The target is the dehydratase medium subunit: MHASFDAPKPEIKVFHVRNAVPKDVITEILLGIEEEGLPYSVEEKDPDTALYLAYQAAEASHLGVGIGIDSSEIVLHHIKLKEDEPLFSISAQNTEENYRSIGANAARVIKRMPFKAL

The starting binder is a 93-residue minibinder: GFEKKLEKLKKEADKFDKAVDDNPDLEKKDRTDLMQIILYLYKLAVMPKDKELAKKITKDISKSIKTLTKKGGDPKIINHLKIMKKDLHIIYN

In silico complex, binder last:
């Protein structure tokens, strides 16, 4: 059994339904996280709601923060919140600015910084 | 005006957040409950017209005041909660 040095890094998790949104939507969200300086990973999922995926992502995240994406919504969740009461939810059909901002807010909740308006 | 009152609540929320951070002796459940309040206050700051969120926060604050007062919790944290409850009442009523 290998040593704990190979344990997964704490990172924000982004779960998205296969082919639910154009790739550039996901890219903008990830750029929002990256600009705030926190690590992330992305995983493609079988169809489910953005809310469920966001909460699953938050549970899987050692930072307690997850984003879920389906064809209708992008949801930012935190493991400390109730499953049906996410931190933010926006339409999947949105502006580049809002994609970037919800990604940034995923990092800002960890950094305890003021959120960007959506 | 509304904006000045909202700014006062935001400043009190920041002080509350720090007071919670600065207290290493909080029970795990109490810290979790207070963190939920902090997260929703920061959400309200960017969604200030959401009256239902304000109601939820007020309810959660009232519950935490009651719980912490009954067990003799940190008076600084209890005082911040009371101030924010008053601020929320003024802003949304």
């Amino acid at each position: 059994m290998h040593a704990s040095f190979d344990a997964p890094k704490p990172e924000i998790k982004v779960f998205h339904v296969r082919n639910a949104v154009p790739k550039d939507v996901i890219t903008e969200i990830l750029l929002g996280i990256e600009e705030e300086g926190l690590p992330y990973s992305v995983e493609e999922k079988d169809p489910d709601t953005a809310l469920y995926l966001a909460y699953q992502a938050a549970e899987a995240s050692h930072l307690g923060v997850g984003i879920g994406i389906d064809s209708s919504e992008i949801v930012l969740h935190h493991i400390k919140l109730k499953e049906d009461e996410p931190l933010f939810s926006i339409s999947a059909q949105n502006t580049e600015e809002n994609y970037r901002s919800i990604g940034a807010n995923a990092a800002r909740v960890i950094k305890r910084m003021p959120f960007k308006a959506l | 005006g509304f904006e000045k009152k909202l700014e006062k609540l935001k400043k009190e929320a920041d002080k509350f957040d720090k007071a919670v951070d600065d207290n290493p002796d909080l029970e795990k459940k109490d810290r979790t409950d207070l963190m939920q309040i902090i997260l929703y206050l920061y959400k309200l700051a960017v969604m200030p017209k959401d009256k239902e969120l304000a109601k939820k926060i007020t309810k959660d604050i009232s519950k935490s005041i009651k719980t912490l007062t009954k067990k003799g919790g940190d008076p600084k944290i209890i005082n911040h909660l009371k101030i924010m409850k008053k601020d929320l009442h003024i802003i949304y009523n």

All structures and outcomes described here are computed predictions, and none has been checked by measurement.

In the starting binder, D21 forms a salt bridge with the target's R112, and V46 rests against the target's F88 and F115. Following swaps of D to W at position 21 in helix 1 and V to F at position 46 in helix 2, how does binding compare with the start? It is predicted to be far worse. No reliable bound structure emerges. The bulky rings may crowd the interface, but neither can be blamed alone.

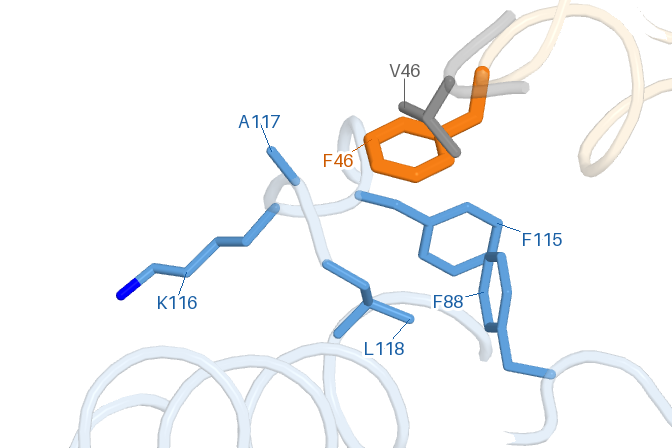
V to F at position 46, with the old side chain gray, the new one orange and target residues, including F88 and F115, blue. These views use one predicted model apiece and draw its polar contacts as dashes; the text follows the consensus of the predictions, so the two can differ.

The binder's D17, in helix 1, pairs with the target's R112, while its K43, in helix 2, hydrogen-bonds to the target backbone at P86 and L87 and lies against L87 and F88. Tighter or looser binding after D to E at position 17 and K to I at position 43? Much looser, by prediction. The binder's placement becomes uncertain, perhaps because isoleucine cannot supply lysine's hydrogen bonds, though either swap could contribute.

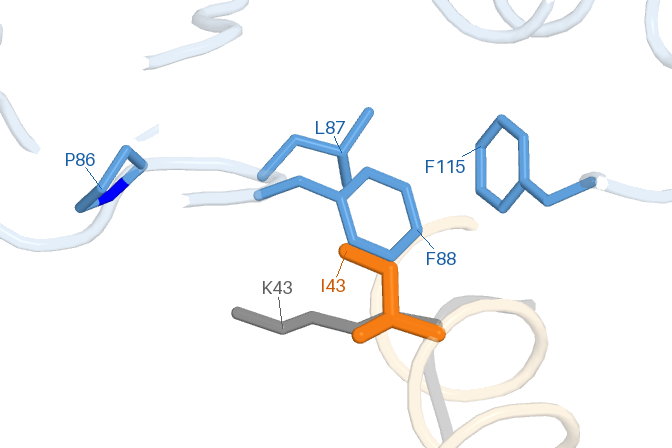
K to I at position 43, overlaid on the earlier design's pose, near target residues P86, L87 and F88.

With only K to S at position 43, shortening the side chain that reaches the target's P86, L87 and F88, would the binder hold on more firmly? No, its expected grip is far weaker. The model finds no convincing complex. Serine can form hydrogen bonds, but it is probably too short to reach that backbone.

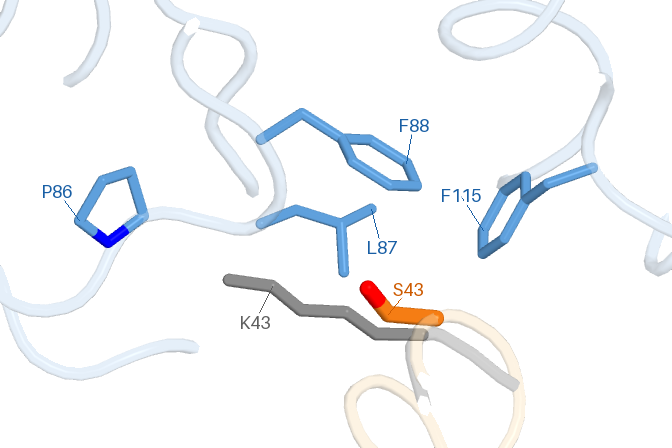
K to S at position 43, with target residues P86, L87 and F88.

The binder's Q36, in helix 2, touches the target's K80 and hydrogen-bonds to its backbone. Its K56, in helix 3, pairs with the target's E85 but sits near the target's like-charged K82. How does the binder fare following Q to L at position 36 and K to Y at position 56? Predicted binding is far worse than the start. No dependable arrangement appears, possibly because a hydrogen bond and a salt bridge are given up together.

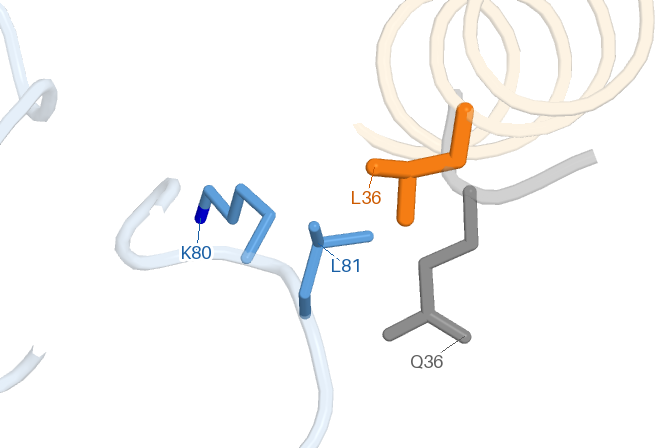
Q to L at position 36, with target residues K80 and L81.

The binder's D17 and D21 both form salt bridges with the target's R112. Tighter or looser after D to E at position 17 and D to V at position 21? Far looser in the model, so the start remains the best design so far. The new contacts are unclear. Lengthening one acid while removing the other may leave the arginine without a well-placed partner.

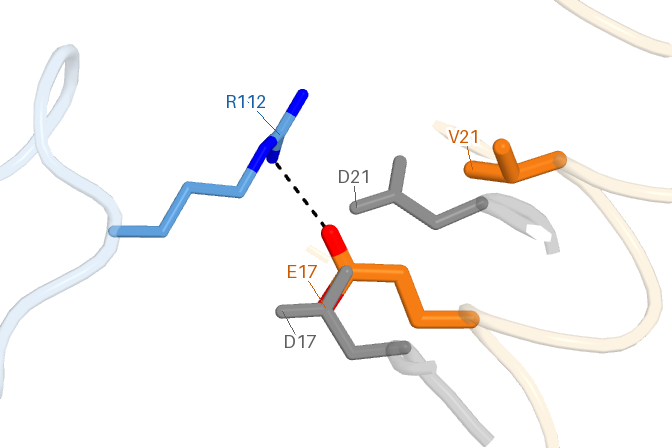
D to E at position 17 and D to V at position 21, with the target's R112.

In binder helix 2, M35 leans on the target's K80, while Y40 covers the target's L81 and hydrogen-bonds to its E85. Would M to D at position 35 and Y to K at position 40 give a firmer hold? Yes, a firmer hold is predicted, and both swaps carry forward. D35 still touches K80 and adds a salt bridge to it, K40 pairs with E85, and the binder's K56 is no longer close to the target's K82. Matching charges plausibly helps, though each swap's share is unknown.

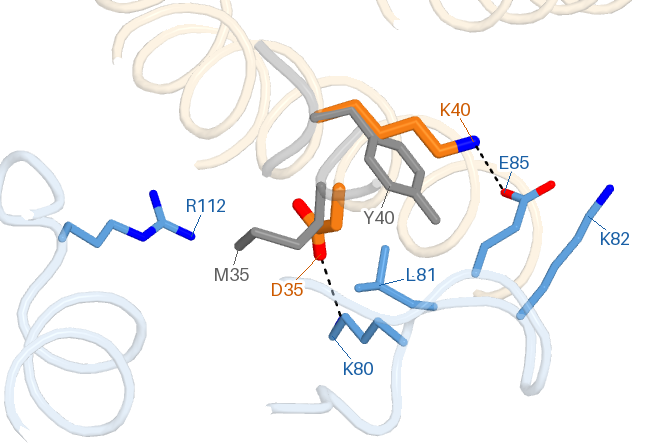
M to D at position 35 and Y to K at position 40, with target residues K80, L81 and E85.

The binder's Y42, in helix 2, lies against the target's F115. Following Y to V at position 42, how does binding compare with the best design so far? It is computed to be far worse. The binder has no clear placement, and a short, branched valine probably cannot reach across to the phenylalanine ring.

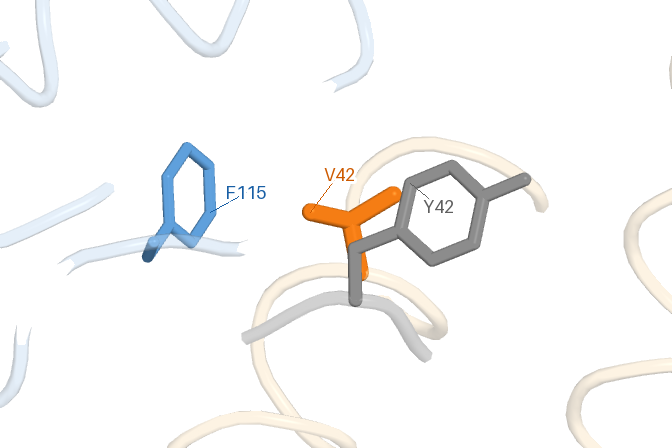
Y to V at position 42, with the target's F115.

Tighter or looser after D to F at position 17, where the binder's aspartate has a salt bridge with the target's R112? Much looser, the model predicts. F17 only grazes R112. Elsewhere, the binder's Y42 comes against R112 and its Q36 loses touch with the target's L81. The likely cost is the lost charge pair, which the ring does little to replace.

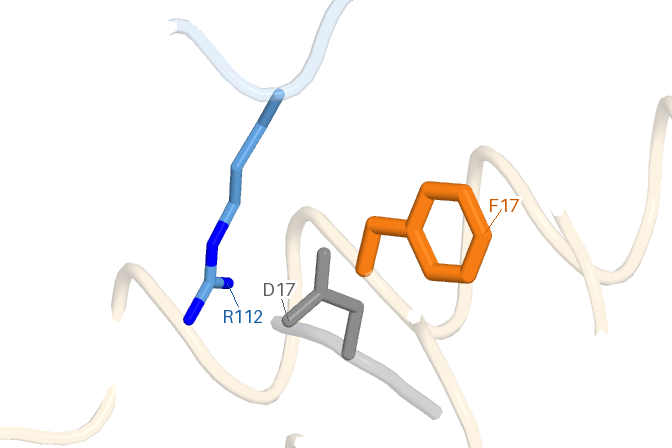
D to F at position 17, with the target's R112.

The binder's K43 still bonds to the target backbone at P86 and L87. Would K to M at position 43 strengthen the hold? No, the predicted hold is far weaker. No trustworthy complex results. Methionine approaches lysine's length but lacks its charged amino group, which suggests that reach and nonpolar contact are not enough here.

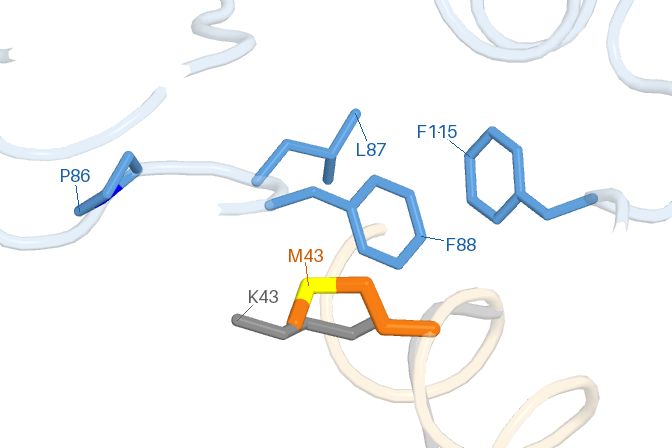
K to M at position 43, with target residues P86, L87 and F88.

The binder's K40 pairs with the target's E85, and its V46 meets the target's F88 and F115. How does binding compare following K to M at position 40 and V to T at position 46? It is expected to be far worse. The bound arrangement is unresolved. Methionine gives up a salt bridge and threonine brings a hydroxyl to a nonpolar patch, so either could be costly.

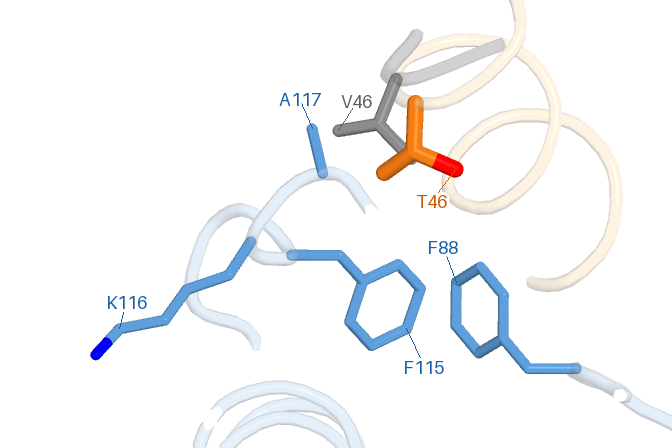
V to T at position 46, with target residues F88, F115 and A117.

Tighter or looser after K to I at position 43 alone, replacing the lysine that meets the target's P86, L87 and F88? Far looser, according to the prediction. The model cannot settle on a placement. Serine, methionine and isoleucine all fare poorly here, pointing to a need for a long side chain with a hydrogen-bond donor at its tip.

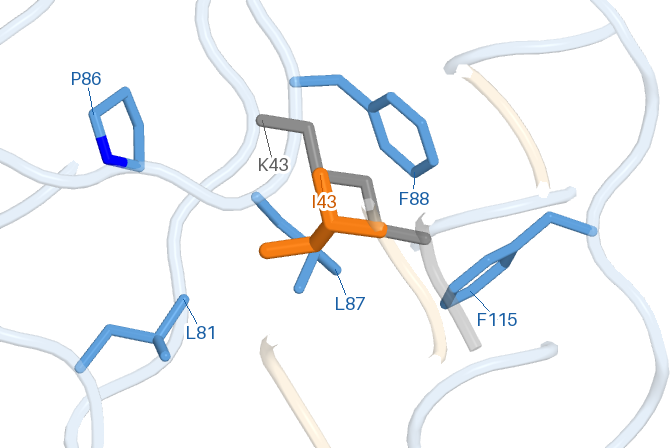
K to I at position 43, with target residues L81, P86, L87 and F88.

Would the binder grip more firmly with V to L at position 46, where valine nestles against the target's F88 and F115? No, the modelled grip is far less firm. There are no reliable contacts to inspect. Since leucine is also nonpolar, its larger size or different branching is the likely problem.

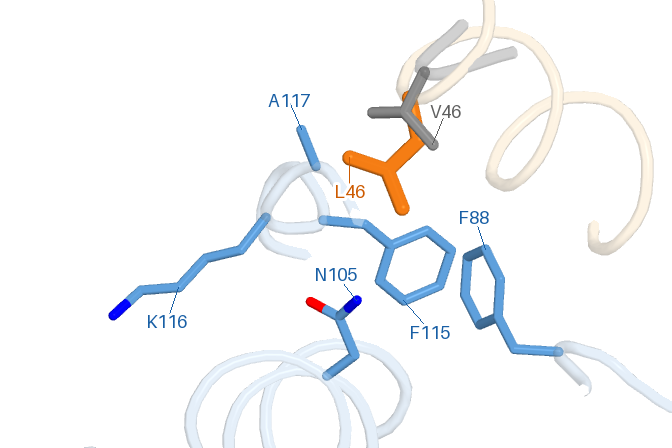
V to L at position 46, with target residues F88, N105 and F115.

The binder's K40 has a salt bridge with the target's E85, and its Y42 contacts the target's F115. Following K to Y at position 40 and Y to K at position 42, how does the binder compare with the best design so far? It is predicted to bind better, and both swaps stay. The restored Y40 covers the target's L81 and hydrogen-bonds to the backbone of E85. K42 keeps the F115 contact and bonds to the target backbone at R112.

The binder's V46 also gains contact with the target's A117, while its D21 loses the salt bridge to R112 and its K43 loses the bond to the target's P86. The new backbone bonds and packing may outweigh these losses, but neither swap can take the credit alone.

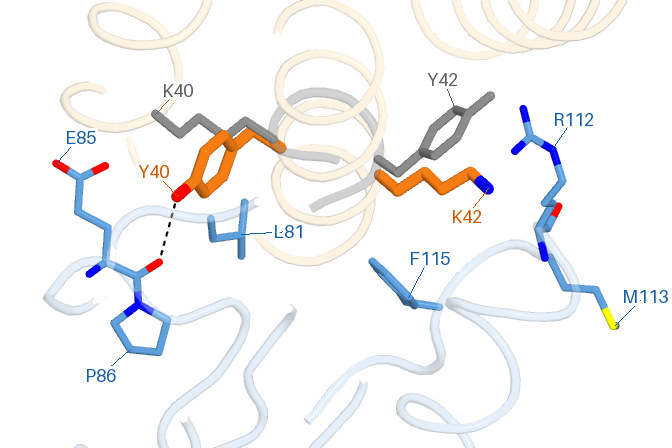
K to Y at position 40 and Y to K at position 42, with target residues L81, E85, R112 and F115.

In binder helix 2, L39 sits against the target's H78 and L81, and V46 meets the target's F88, F115 and A117. Tighter or looser after L to D at position 39 and V to R at position 46? Far looser, by prediction. No credible bound structure is found. Both swaps put charges against largely nonpolar surfaces, where shedding water is probably costly, but their effects cannot be separated.

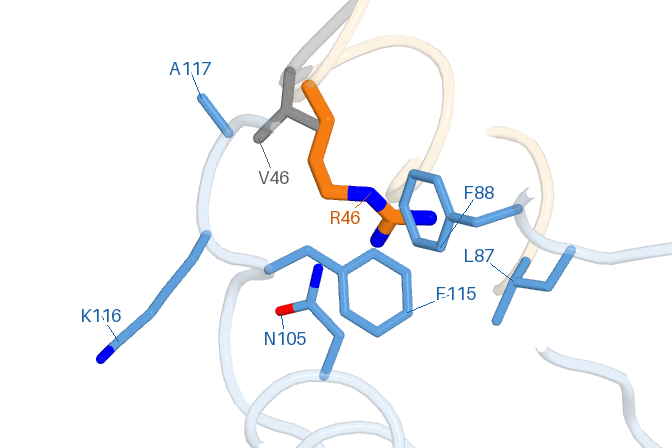
V to R at position 46, overlaid on the earlier design's pose, near target residues F88, F115 and A117.

Would the binder hold on more firmly with K to E at position 42, reversing the charge of the side chain that touches the target's F115 and bonds to its R112 backbone? No, less firmly, as modelled. E42 still meets F115, but the hydrogen bond is gone. The binder's D21 regains its salt bridge with R112, and its V46 loses the target's A117. Glutamate cannot donate a bond to a backbone carbonyl, which may explain the decline.

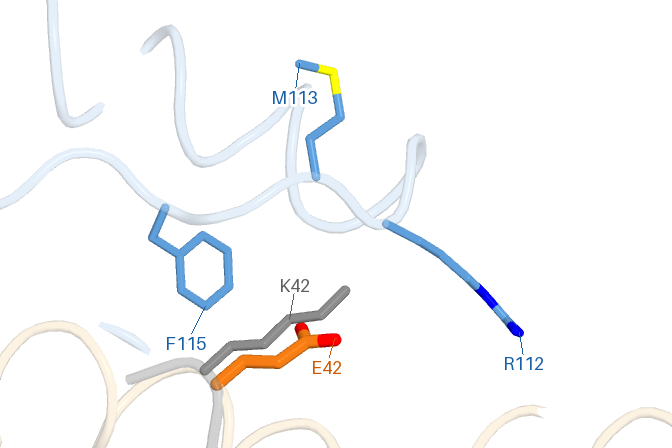
K to E at position 42, with target residues R112, M113 and F115.

In the best design so far, D21 touches the target's R112 without a salt bridge. How does binding compare following D to V at position 21? It is predicted to be better, and the swap is kept. V21 lies against R112, and the binder's D35 gains a salt bridge to that arginine. Removing one acid may free R112 to pair with another. The same swap fares badly in the earlier design with E17 and no D35, so its value may depend on its neighbours.

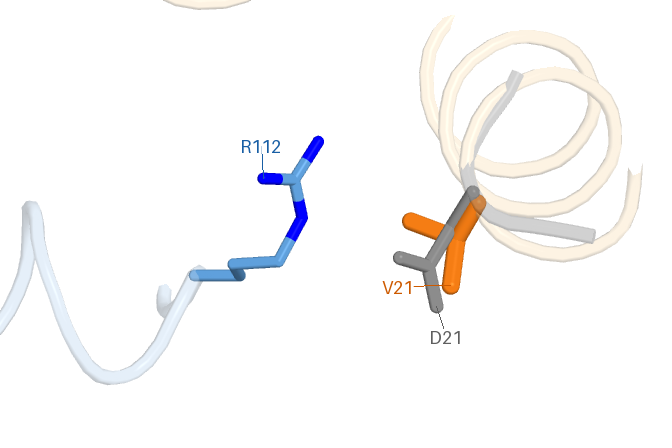
D to V at position 21, with the target's R112.

The binder's Q36 now rests on the target's L81. Tighter or looser after Q to A at position 36? Tighter, as computed, and the swap carries forward. A36 only brushes the target's K80 and L81, so the contacts do not explain the gain. Alanine's strong tendency to form helices is one possible reason.

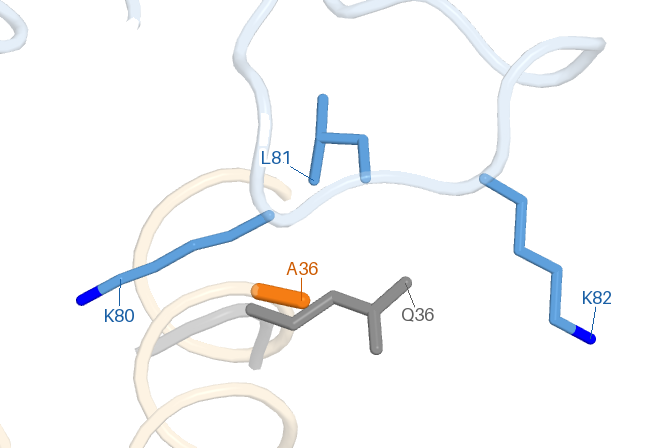
Q to A at position 36, with target residues K80, L81 and K82.

The best design overall, predicted to bind far better than the start, carries D to V at position 21, M to D at position 35, Q to A at position 36 and Y to K at position 42: GFEKKLEKLKKEADKFDKAVVDNPDLEKKDRTDLDAIILYLKKLAVMPKDKELAKKITKDISKSIKTLTKKGGDPKIINHLKIMKKDLHIIYN

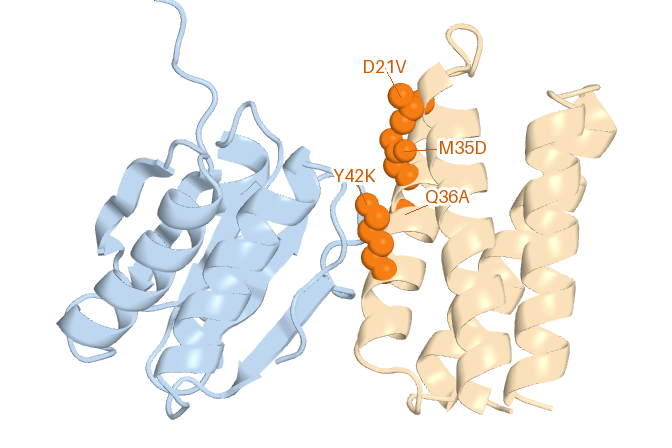
The whole final complex, with the target pale blue, the binder pale orange and side chains that differ from the start as orange spheres.

Against this target, the predictions favor a binder whose helix 2 combines nonpolar packing with hydrogen bonds to the target backbone. They favor lysine at position 43, bonding to the target's L87, and lysine at position 42, bonding to the target's R112 while lying along F115. Valine suits position 46, against the target's F88, F115 and A117. The best design also sets Y40 on the target's L81 and L39 against the target's H78, L81 and V109, though neither position is tested alone. Around this core, the predictions favor aspartates at binder positions 17 and 35 to meet the target's R112 and K80 and, in that setting, valine at 21 and alanine at 36.

They disfavor replacing the binder's K43, enlarging its V46, putting valine or glutamate at position 42, trading the acid at position 17 for a ring, and placing charges together at nonpolar positions 39 and 46.